Shaping a nanobody against CEACAM5

The Ig-like V-type domain of the human cell adhesion molecule CEACAM5 presents a face of strands and loops where greasy and polar side chains lie together. A binder must cover the former without leaving the latter buried and unpaired.

Target: KLTIESTPFNVAEGKEVLLLVHNLPQHLFGYSWYKGERVDGNRQIIGYVIGTQQATPGPAYSGREIIYPNASLLIQNIIQNDTGFYTLHVIKSDLVNEEATGQFRVYPEL

Starting nanobody: QLQLVESGGGLVQAGGSMRLSCAASGSISGSILGWHRQAPGKQRELVAAIFQTEPIYDDSVKGRFTISRDNTKNTVYLQMNSLKVEDTAVYYCARKLDLFSSAEPYWGQGTQVTVSS

Predicted structure:
Amino acid sequence: KLTIESTPFNVAEGKEVLLLVHNLPQHLFGYSWYKGERVDGNRQIIGYVIGTQQATPGPAYSGREIIYPNASLLIQNIIQNDTGFYTLHVIKSDLVNEEATGQFRVYPEL
Amino acid sequence: QLQLVESGGGLVQAGGSMRLSCAASGSISGSILGWHRQAPGKQRELVAAIFQTEPIYDDSVKGRFTISRDNTKNTVYLQMNSLKVEDTAVYYCARKLDLFSSAEPYWGQGTQVTVSS
């Protein structure tokens, strides 16, 4: 089952977090990340087309996100507003969607 | 007059070739297009799909089938070569309007392909 693991779950402001993807399906056209608990185009962070290796920023893209070939998302220079949920939407070649949601919490560095 | 109309199916002898067409009522630019098939008593399965210039094929048809698209005619094709009896099925055209949309795909009504030994 597609799942998201936040590493770390509690992340210090200014540091980074990896939203690690487990059980990514095979035979994909692409995937896309969204801020929040659902697929919402107004909150799209970044979409990735596997075949062309083309990343497309969405309205919620901040310039601090890096997407990996296994769909994992690295967010650098974490700020308080980054706290919350993140949803991965996976576009399989059979046109059957899959999604999973992860989360992390940001705390101020002393 | 639906959004997707398949044609080109029929009866063909094993080892033969056949070309399926799927005409869309509007522009297919930017869409993911695909062919699925459903044999009697089985679930519908992916045959091939294409986004932009990049095809993906089910392993069972690699090297024998070719998906292509003609955006000027709003049509997607499936060229089927070296046909086998196992390829007998109803073939459905599918269209997903945008790569990242959560909307369900549109489906055609299907065209029968029968491969005789």

All structures and outcomes here are computed, not measured. Numbering runs sequentially along each chain and follows no antibody scheme. Each mutant is made from and compared with the current lead, and only improvements carry forward.

Would dropping p.Ala49Leu from the panel mean missing a better binder?

Result: No, predicted binding declines. The binder's Ala49, in CDR2, rests against target Phe29. The mutant cannot be placed reliably, but leucine may simply be too bulky here.

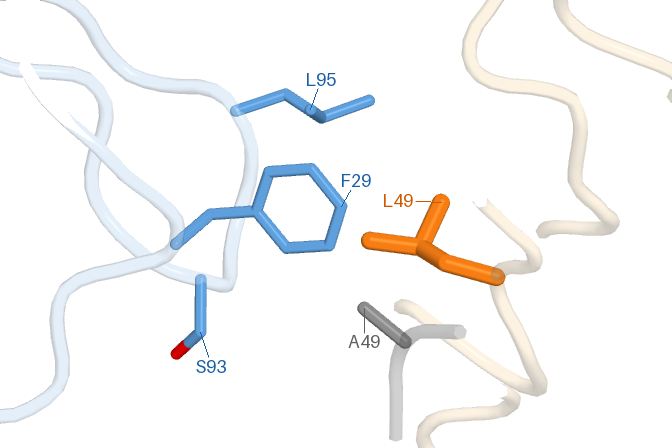
The p.Ala49Leu site, with the old side chain gray, the new one orange, and target Phe29, Ser93 and Leu95 blue. In every panel, a dashed line is a polar contact in that particular model; the text counts only contacts that most of the models share.

Is p.Ile50Phe + p.Lys96Thr + p.Phe100Tyr an upgrade over the current lead?

Result: No, it is a predicted downgrade. In the lead, CDR2's Ile50 grazes target Phe29, and CDR3's Lys96 lies against target Leu95. Binder Phe100 nestles among target Tyr31, Ser32, Gly47 and Tyr48, its backbone hydrogen-bonding to Tyr34. The mutant's pose is uncertain, and no single substitution can be blamed.

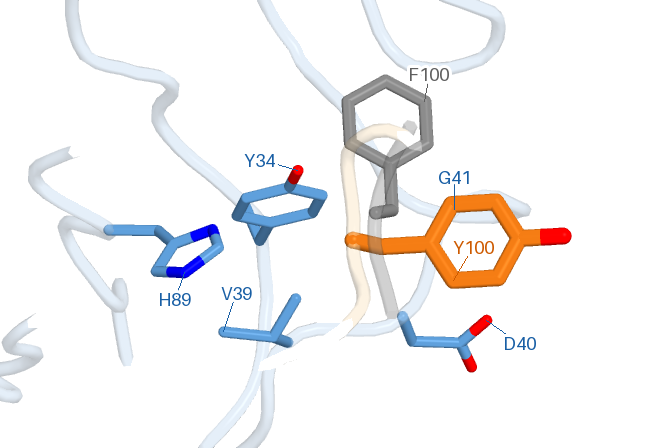
The p.Phe100Tyr site with target Tyr34, Val39 and His89, the old binder overlaid on the new pose.

If we swap in p.Gln52Glu, does the binder hold on any differently?

Result: Not really; modelled binding is about the same. CDR2's Gln52 only brushes target Thr52, so its charge may matter little, though the mutant's contacts are unresolved.

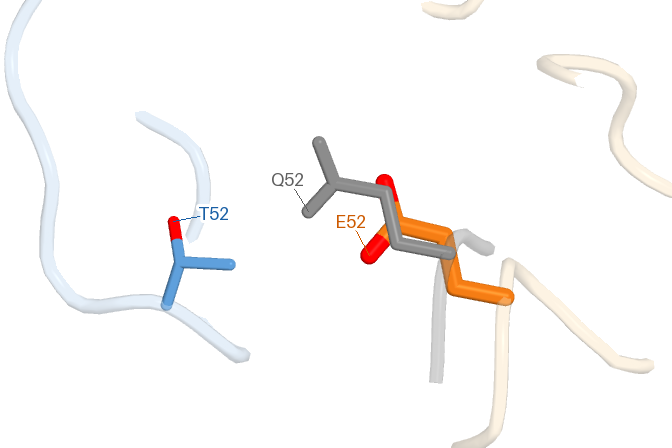
The p.Gln52Glu site with target Thr52.

Would skipping p.Glu54Tyr + p.Ile56Tyr + p.Ser102Pro cost us a better binder?

Result: Yes, it is predicted to bind better and becomes the current lead. In CDR2, Tyr54 trades glutamate's hydrogen bond to the target's Gly51 backbone for packing against Gly51 and Thr52. Binder Tyr56 keeps isoleucine's contact with target Ser93 but loses Phe29. In CDR3, Pro102 settles against target Val39, where serine only skims Val39 and His89. This comparison alone cannot divide the credit.

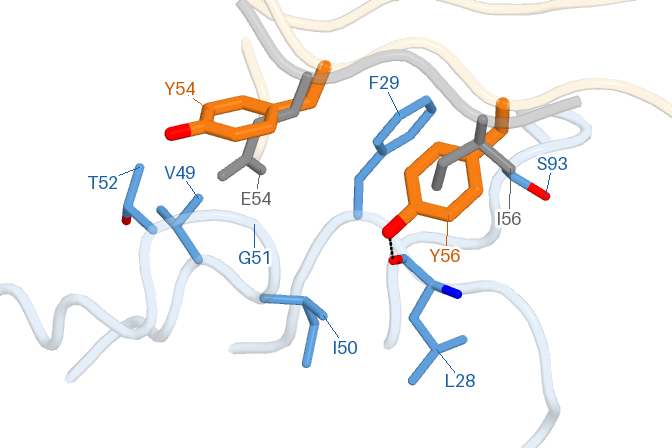
The p.Glu54Tyr + p.Ile56Tyr sites with target Phe29, Gly51, Thr52 and Ser93.

Does p.Tyr54Leu improve on the current lead?

Result: No, it is a predicted sideways move. Leucine meets target Phe29 instead of Gly51 and Thr52. Other contacts shift too, with binder His36 losing its hydrogen bond to the target's Asp94 backbone. Position 54 apparently does not require a ring.

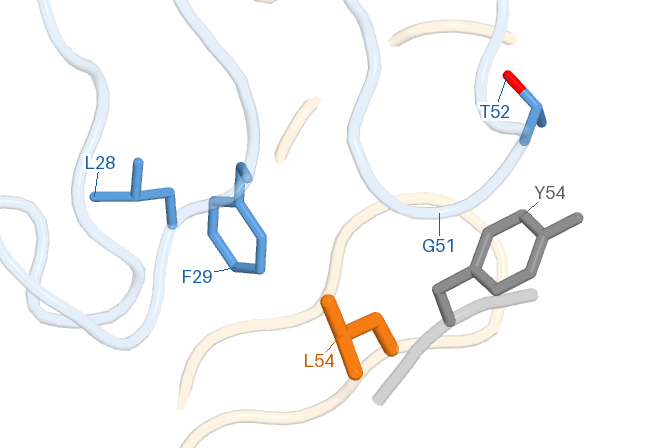
The p.Tyr54Leu site with target Phe29, Gly51 and Thr52.

Does p.Ile32Tyr change the binder's hold?

Result: Yes, its predicted hold weakens. CDR1's Ile32 sits against target Phe29 and Leu95. No dependable pose emerges with tyrosine, whose large ring may crowd this patch.

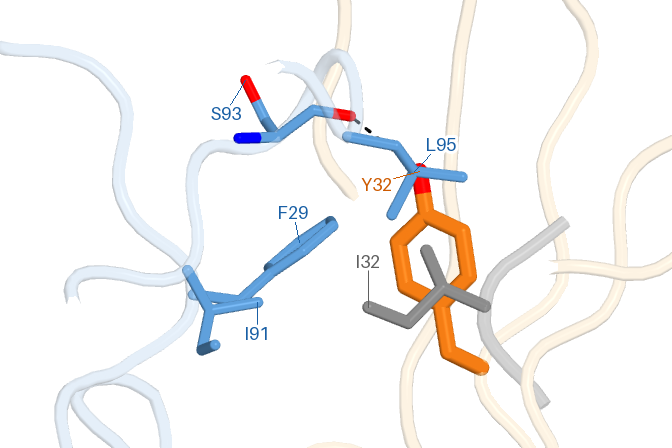
The p.Ile32Tyr site with target Phe29, Ile91 and Leu95.

Would we miss a better binder by dropping p.Tyr54Val + p.Phe100His + p.Ser101Tyr?

Result: No, predicted binding falls sharply. The lead's Tyr54 covers target Gly51 and Thr52, while its Ser101 grazes target His89 and Asn97. Its Phe100 fits among target Tyr31, Ser32, Gly47, Tyr48 and Ile91. The more polar histidine may suit that pocket poorly, but the new contacts are uncertain and the substitutions cannot be separated.

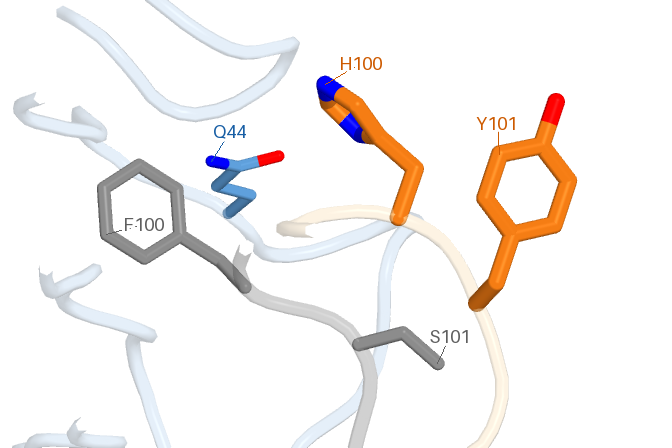
The p.Phe100His + p.Ser101Tyr sites with target Gln44, the old binder overlaid on the new pose.

Is p.Pro102Ser an upgrade?

Result: No, this reversion is a computed downgrade. Proline's packing against target Val39 gives way to glancing contact with Val39 and His89. Binder Phe51 also loses target Val49, and binder Phe100 loses target Tyr31. Proline probably both supplies a nonpolar contact and stiffens CDR3.

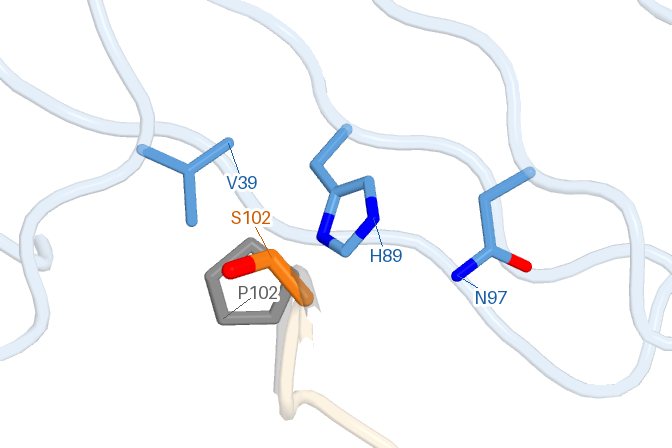
The p.Pro102Ser site with target Val39, His89 and Asn97.

With p.Tyr56Trp swapped in, is the grip any different?

Result: Not really; the predicted grip is much as before. Tryptophan keeps target Ser93 and adds Asp94, while binder Ala49 and Pro105 lose target Phe29 and Leu95, respectively. A larger ring seems tolerated without net benefit.

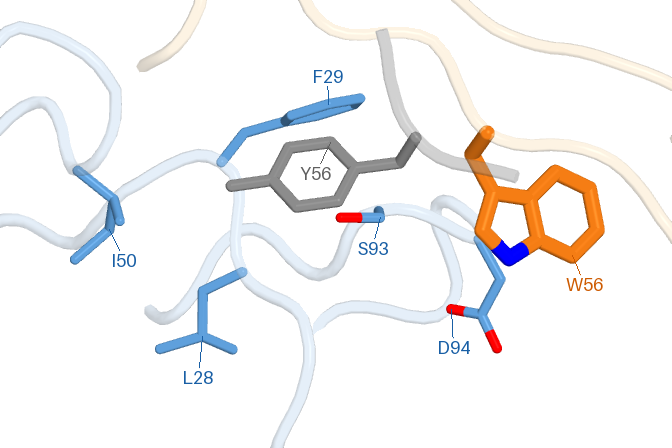
The p.Tyr56Trp site with target Phe29, Ser93 and Asp94.

Would leaving out p.Leu99Glu mean overlooking a better binder?

Result: No, expected binding drops steeply. CDR3's Leu99 lies against target Phe29, Val49 and Ile91, all hydrophobic. The mutant has no trustworthy pose, but burying a carboxylate there would probably be costly.

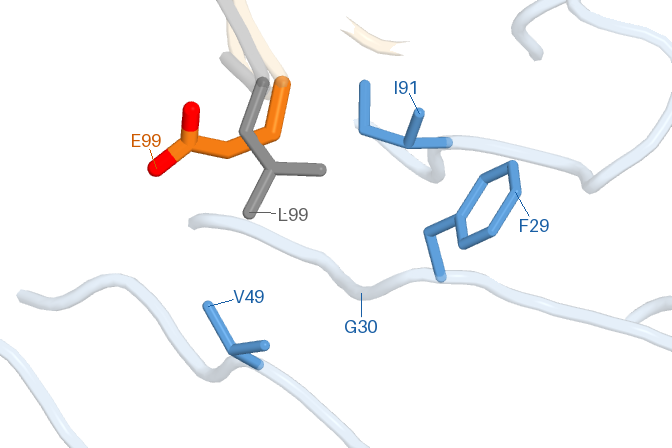
The p.Leu99Glu site with target Phe29, Val49 and Ile91.

Is p.Tyr56Phe a step up from the current lead?

Result: No, it is a predicted step sideways. Phenylalanine retains target Ser93 and also reaches His27, suggesting that tyrosine's hydroxyl is dispensable.

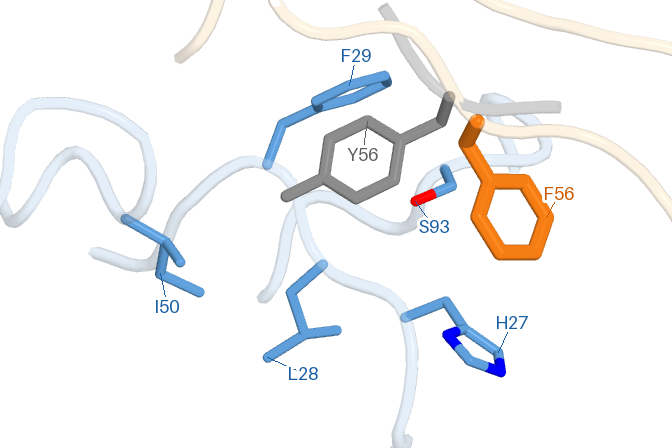
The p.Tyr56Phe site with target His27, Phe29 and Ser93.

If we swap in p.Ile32Met + p.Phe51Tyr + p.Phe100Ser, does the hold change?

Result: Yes, the modelled hold is far weaker. The lead's Ile32 and Phe51 share target Phe29 and reach Leu95 and Val49, respectively. Serine could scarcely fill the space binder Phe100 occupies beside target Tyr31 and Ile91. That is a plausible cause, though the pose is unresolved and the other substitutions may contribute.

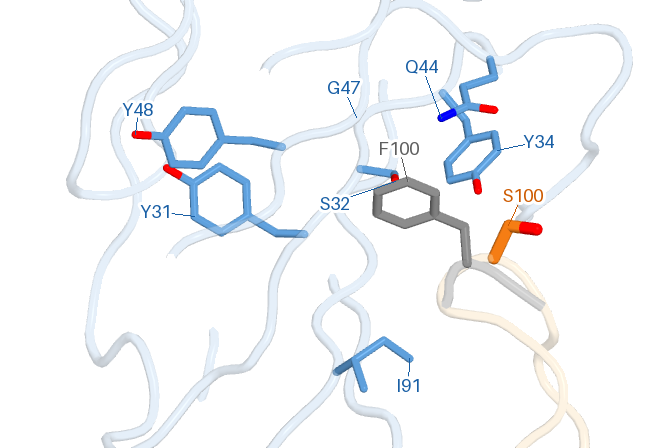
The p.Phe100Ser site with target Tyr31, Ser32, Tyr48 and Ile91.

Would dropping p.Ile32Pro mean missing a better binder?

Result: Yes, it is predicted to bind slightly better and becomes the current lead. Proline keeps target Phe29 but gives up Leu95, while binder Lys96 and the backbone of binder Ser101 gain hydrogen bonds to target Asn97. A compact residue may let CDR3 settle closer.

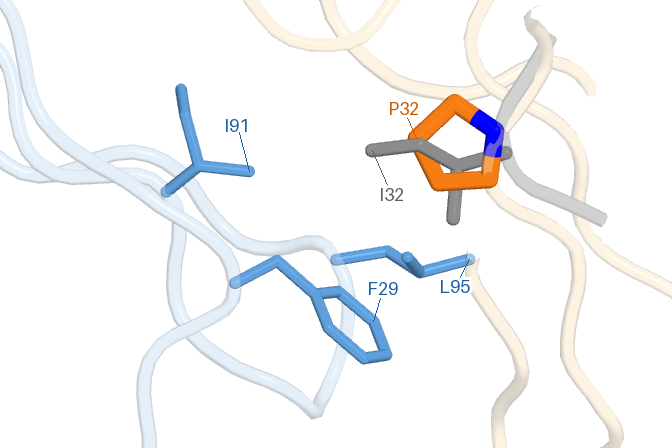
The p.Ile32Pro site with target Phe29, Ile91 and Leu95.

Is p.Ala103Asp an upgrade over the current lead?

Result: Yes, it is a predicted upgrade and carries forward. Both alanine and aspartate at this CDR3 position merely brush target Asn97, so the contacts do not explain the gain.

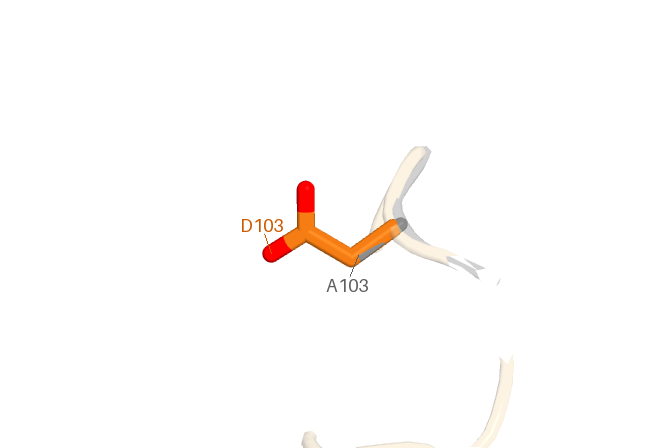
The p.Ala103Asp site, with no target residue close enough to draw.

Does the binder hold on differently with p.Tyr56Asn?

Result: Yes, its computed hold loosens. The lead's Tyr56 now lies against target His27 and Ser93. Asparagine hydrogen-bonds to Ser93 but leaves His27, and binder Pro32 loses target Phe29. The new bond apparently cannot replace a ring's broad surface.

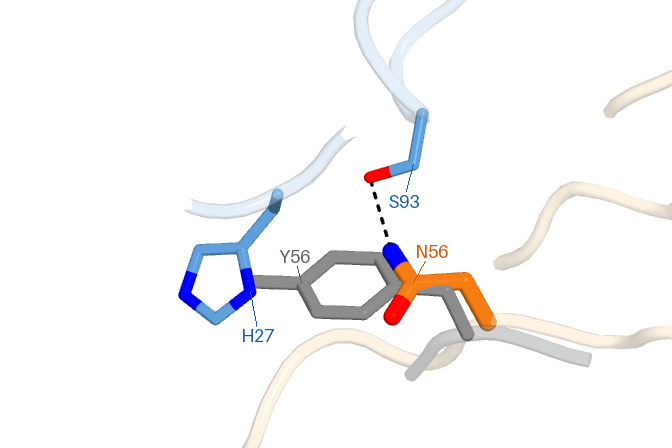
The p.Tyr56Asn site with target His27 and Ser93.

Would omitting p.Pro102Gln cost us a better binder?

Result: No, predicted binding is far worse. Proline rests on target Val39, whereas the glutamine mutant cannot be positioned with confidence. Like serine, this polar, more flexible residue may fail to preserve the loop's shape.

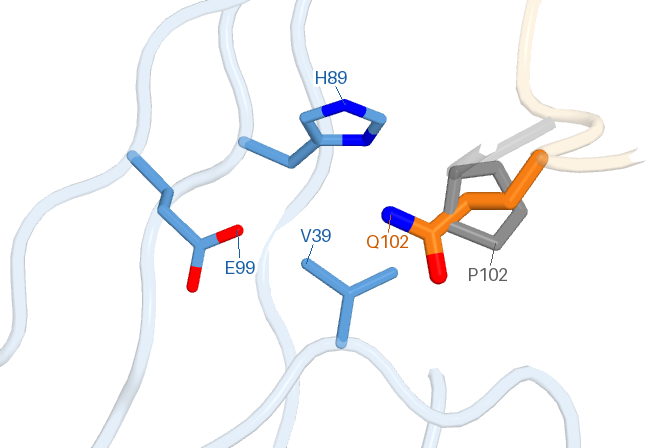
The p.Pro102Gln site with target Val39, His89 and Glu99.

Does p.Tyr56Ile improve on the current lead?

Result: No, restoring isoleucine is a predicted downgrade. It keeps target Ser93 and exchanges His27 for Phe29, while contacts from binder Lys96, Ser101 and Pro105 disappear. Hydrophobicity alone seems insufficient at position 56.

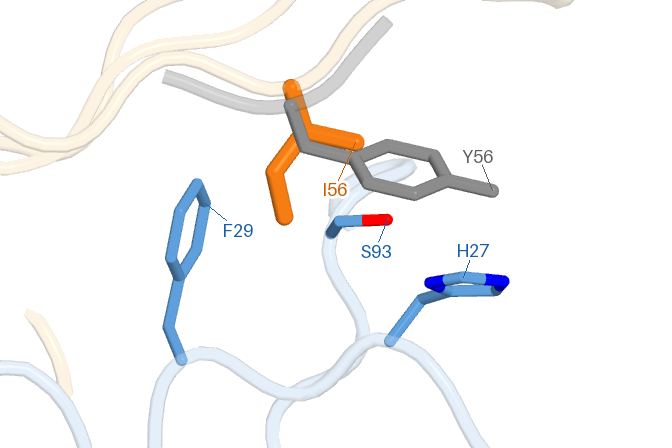
The p.Tyr56Ile site with target His27, Phe29 and Ser93.

If we swap in p.Asp98Glu, is the grip any different?

Result: Yes, the predicted grip is slightly better, and the substitution stays. Neither acid at this CDR3 position touches the target steadily. Binder Phe100 gains contact with target Gly30, so the effect may be indirect.

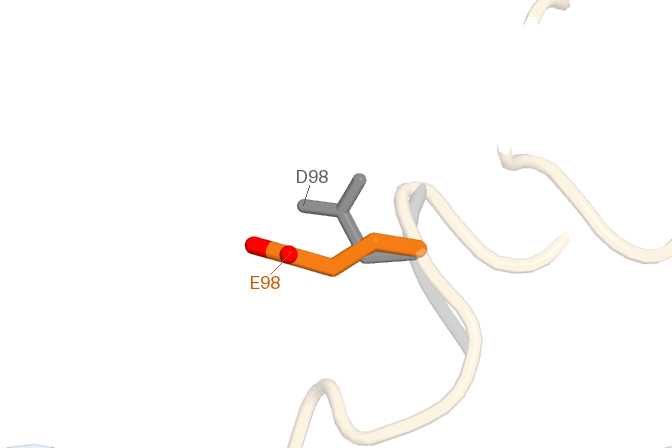
The p.Asp98Glu site, with no target residue close enough to draw.

The best design overall carries p.Ile32Pro + p.Glu54Tyr + p.Ile56Tyr + p.Asp98Glu + p.Ser102Pro + p.Ala103Asp. It is predicted to bind far better than the starting nanobody, with moderate confidence in the modelled interface.

Final sequence: QLQLVESGGGLVQAGGSMRLSCAASGSISGSPLGWHRQAPGKQRELVAAIFQTYPYYDDSVKGRFTISRDNTKNTVYLQMNSLKVEDTAVYYCARKLELFSPDEPYWGQGTQVTVSS

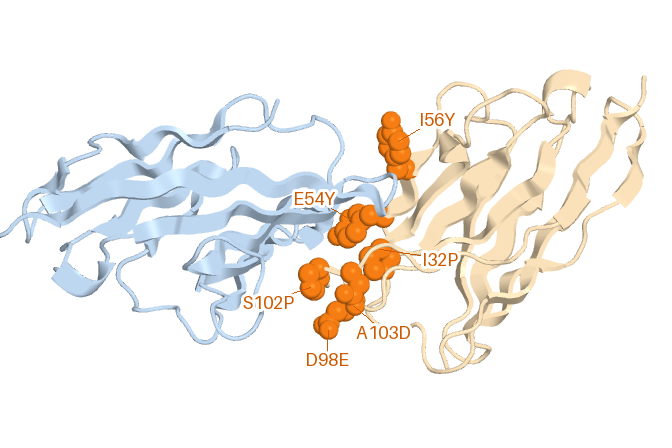
The final complex, with the target pale blue, the binder pale orange, and side chains that differ from the start as orange spheres.

What does this target want from a binder?

The predictions favor nonpolar cover over target Phe29, Val49, Ile91 and Leu95, supplied by binder Pro32, Ala49, Phe51, Leu99, Pro105 and probably the hydrocarbon stem of Lys96. The binder's Phe100 fills the space beside target Tyr31, although it is never varied alone, and framework His36 and Leu46 meet target Asp94.

Elsewhere on the binder, they favor proline at 102 against target Val39 and an aromatic ring at 56 against target Ser93, while 54 accepts tyrosine or leucine. Binder Asp103 and, slightly, Glu98 help without clear direct contacts. The predictions argue against extra bulk at binder positions 32 and 49, negative charge at 99, and flexible polar residues at 102, and they counsel caution in replacing Phe100.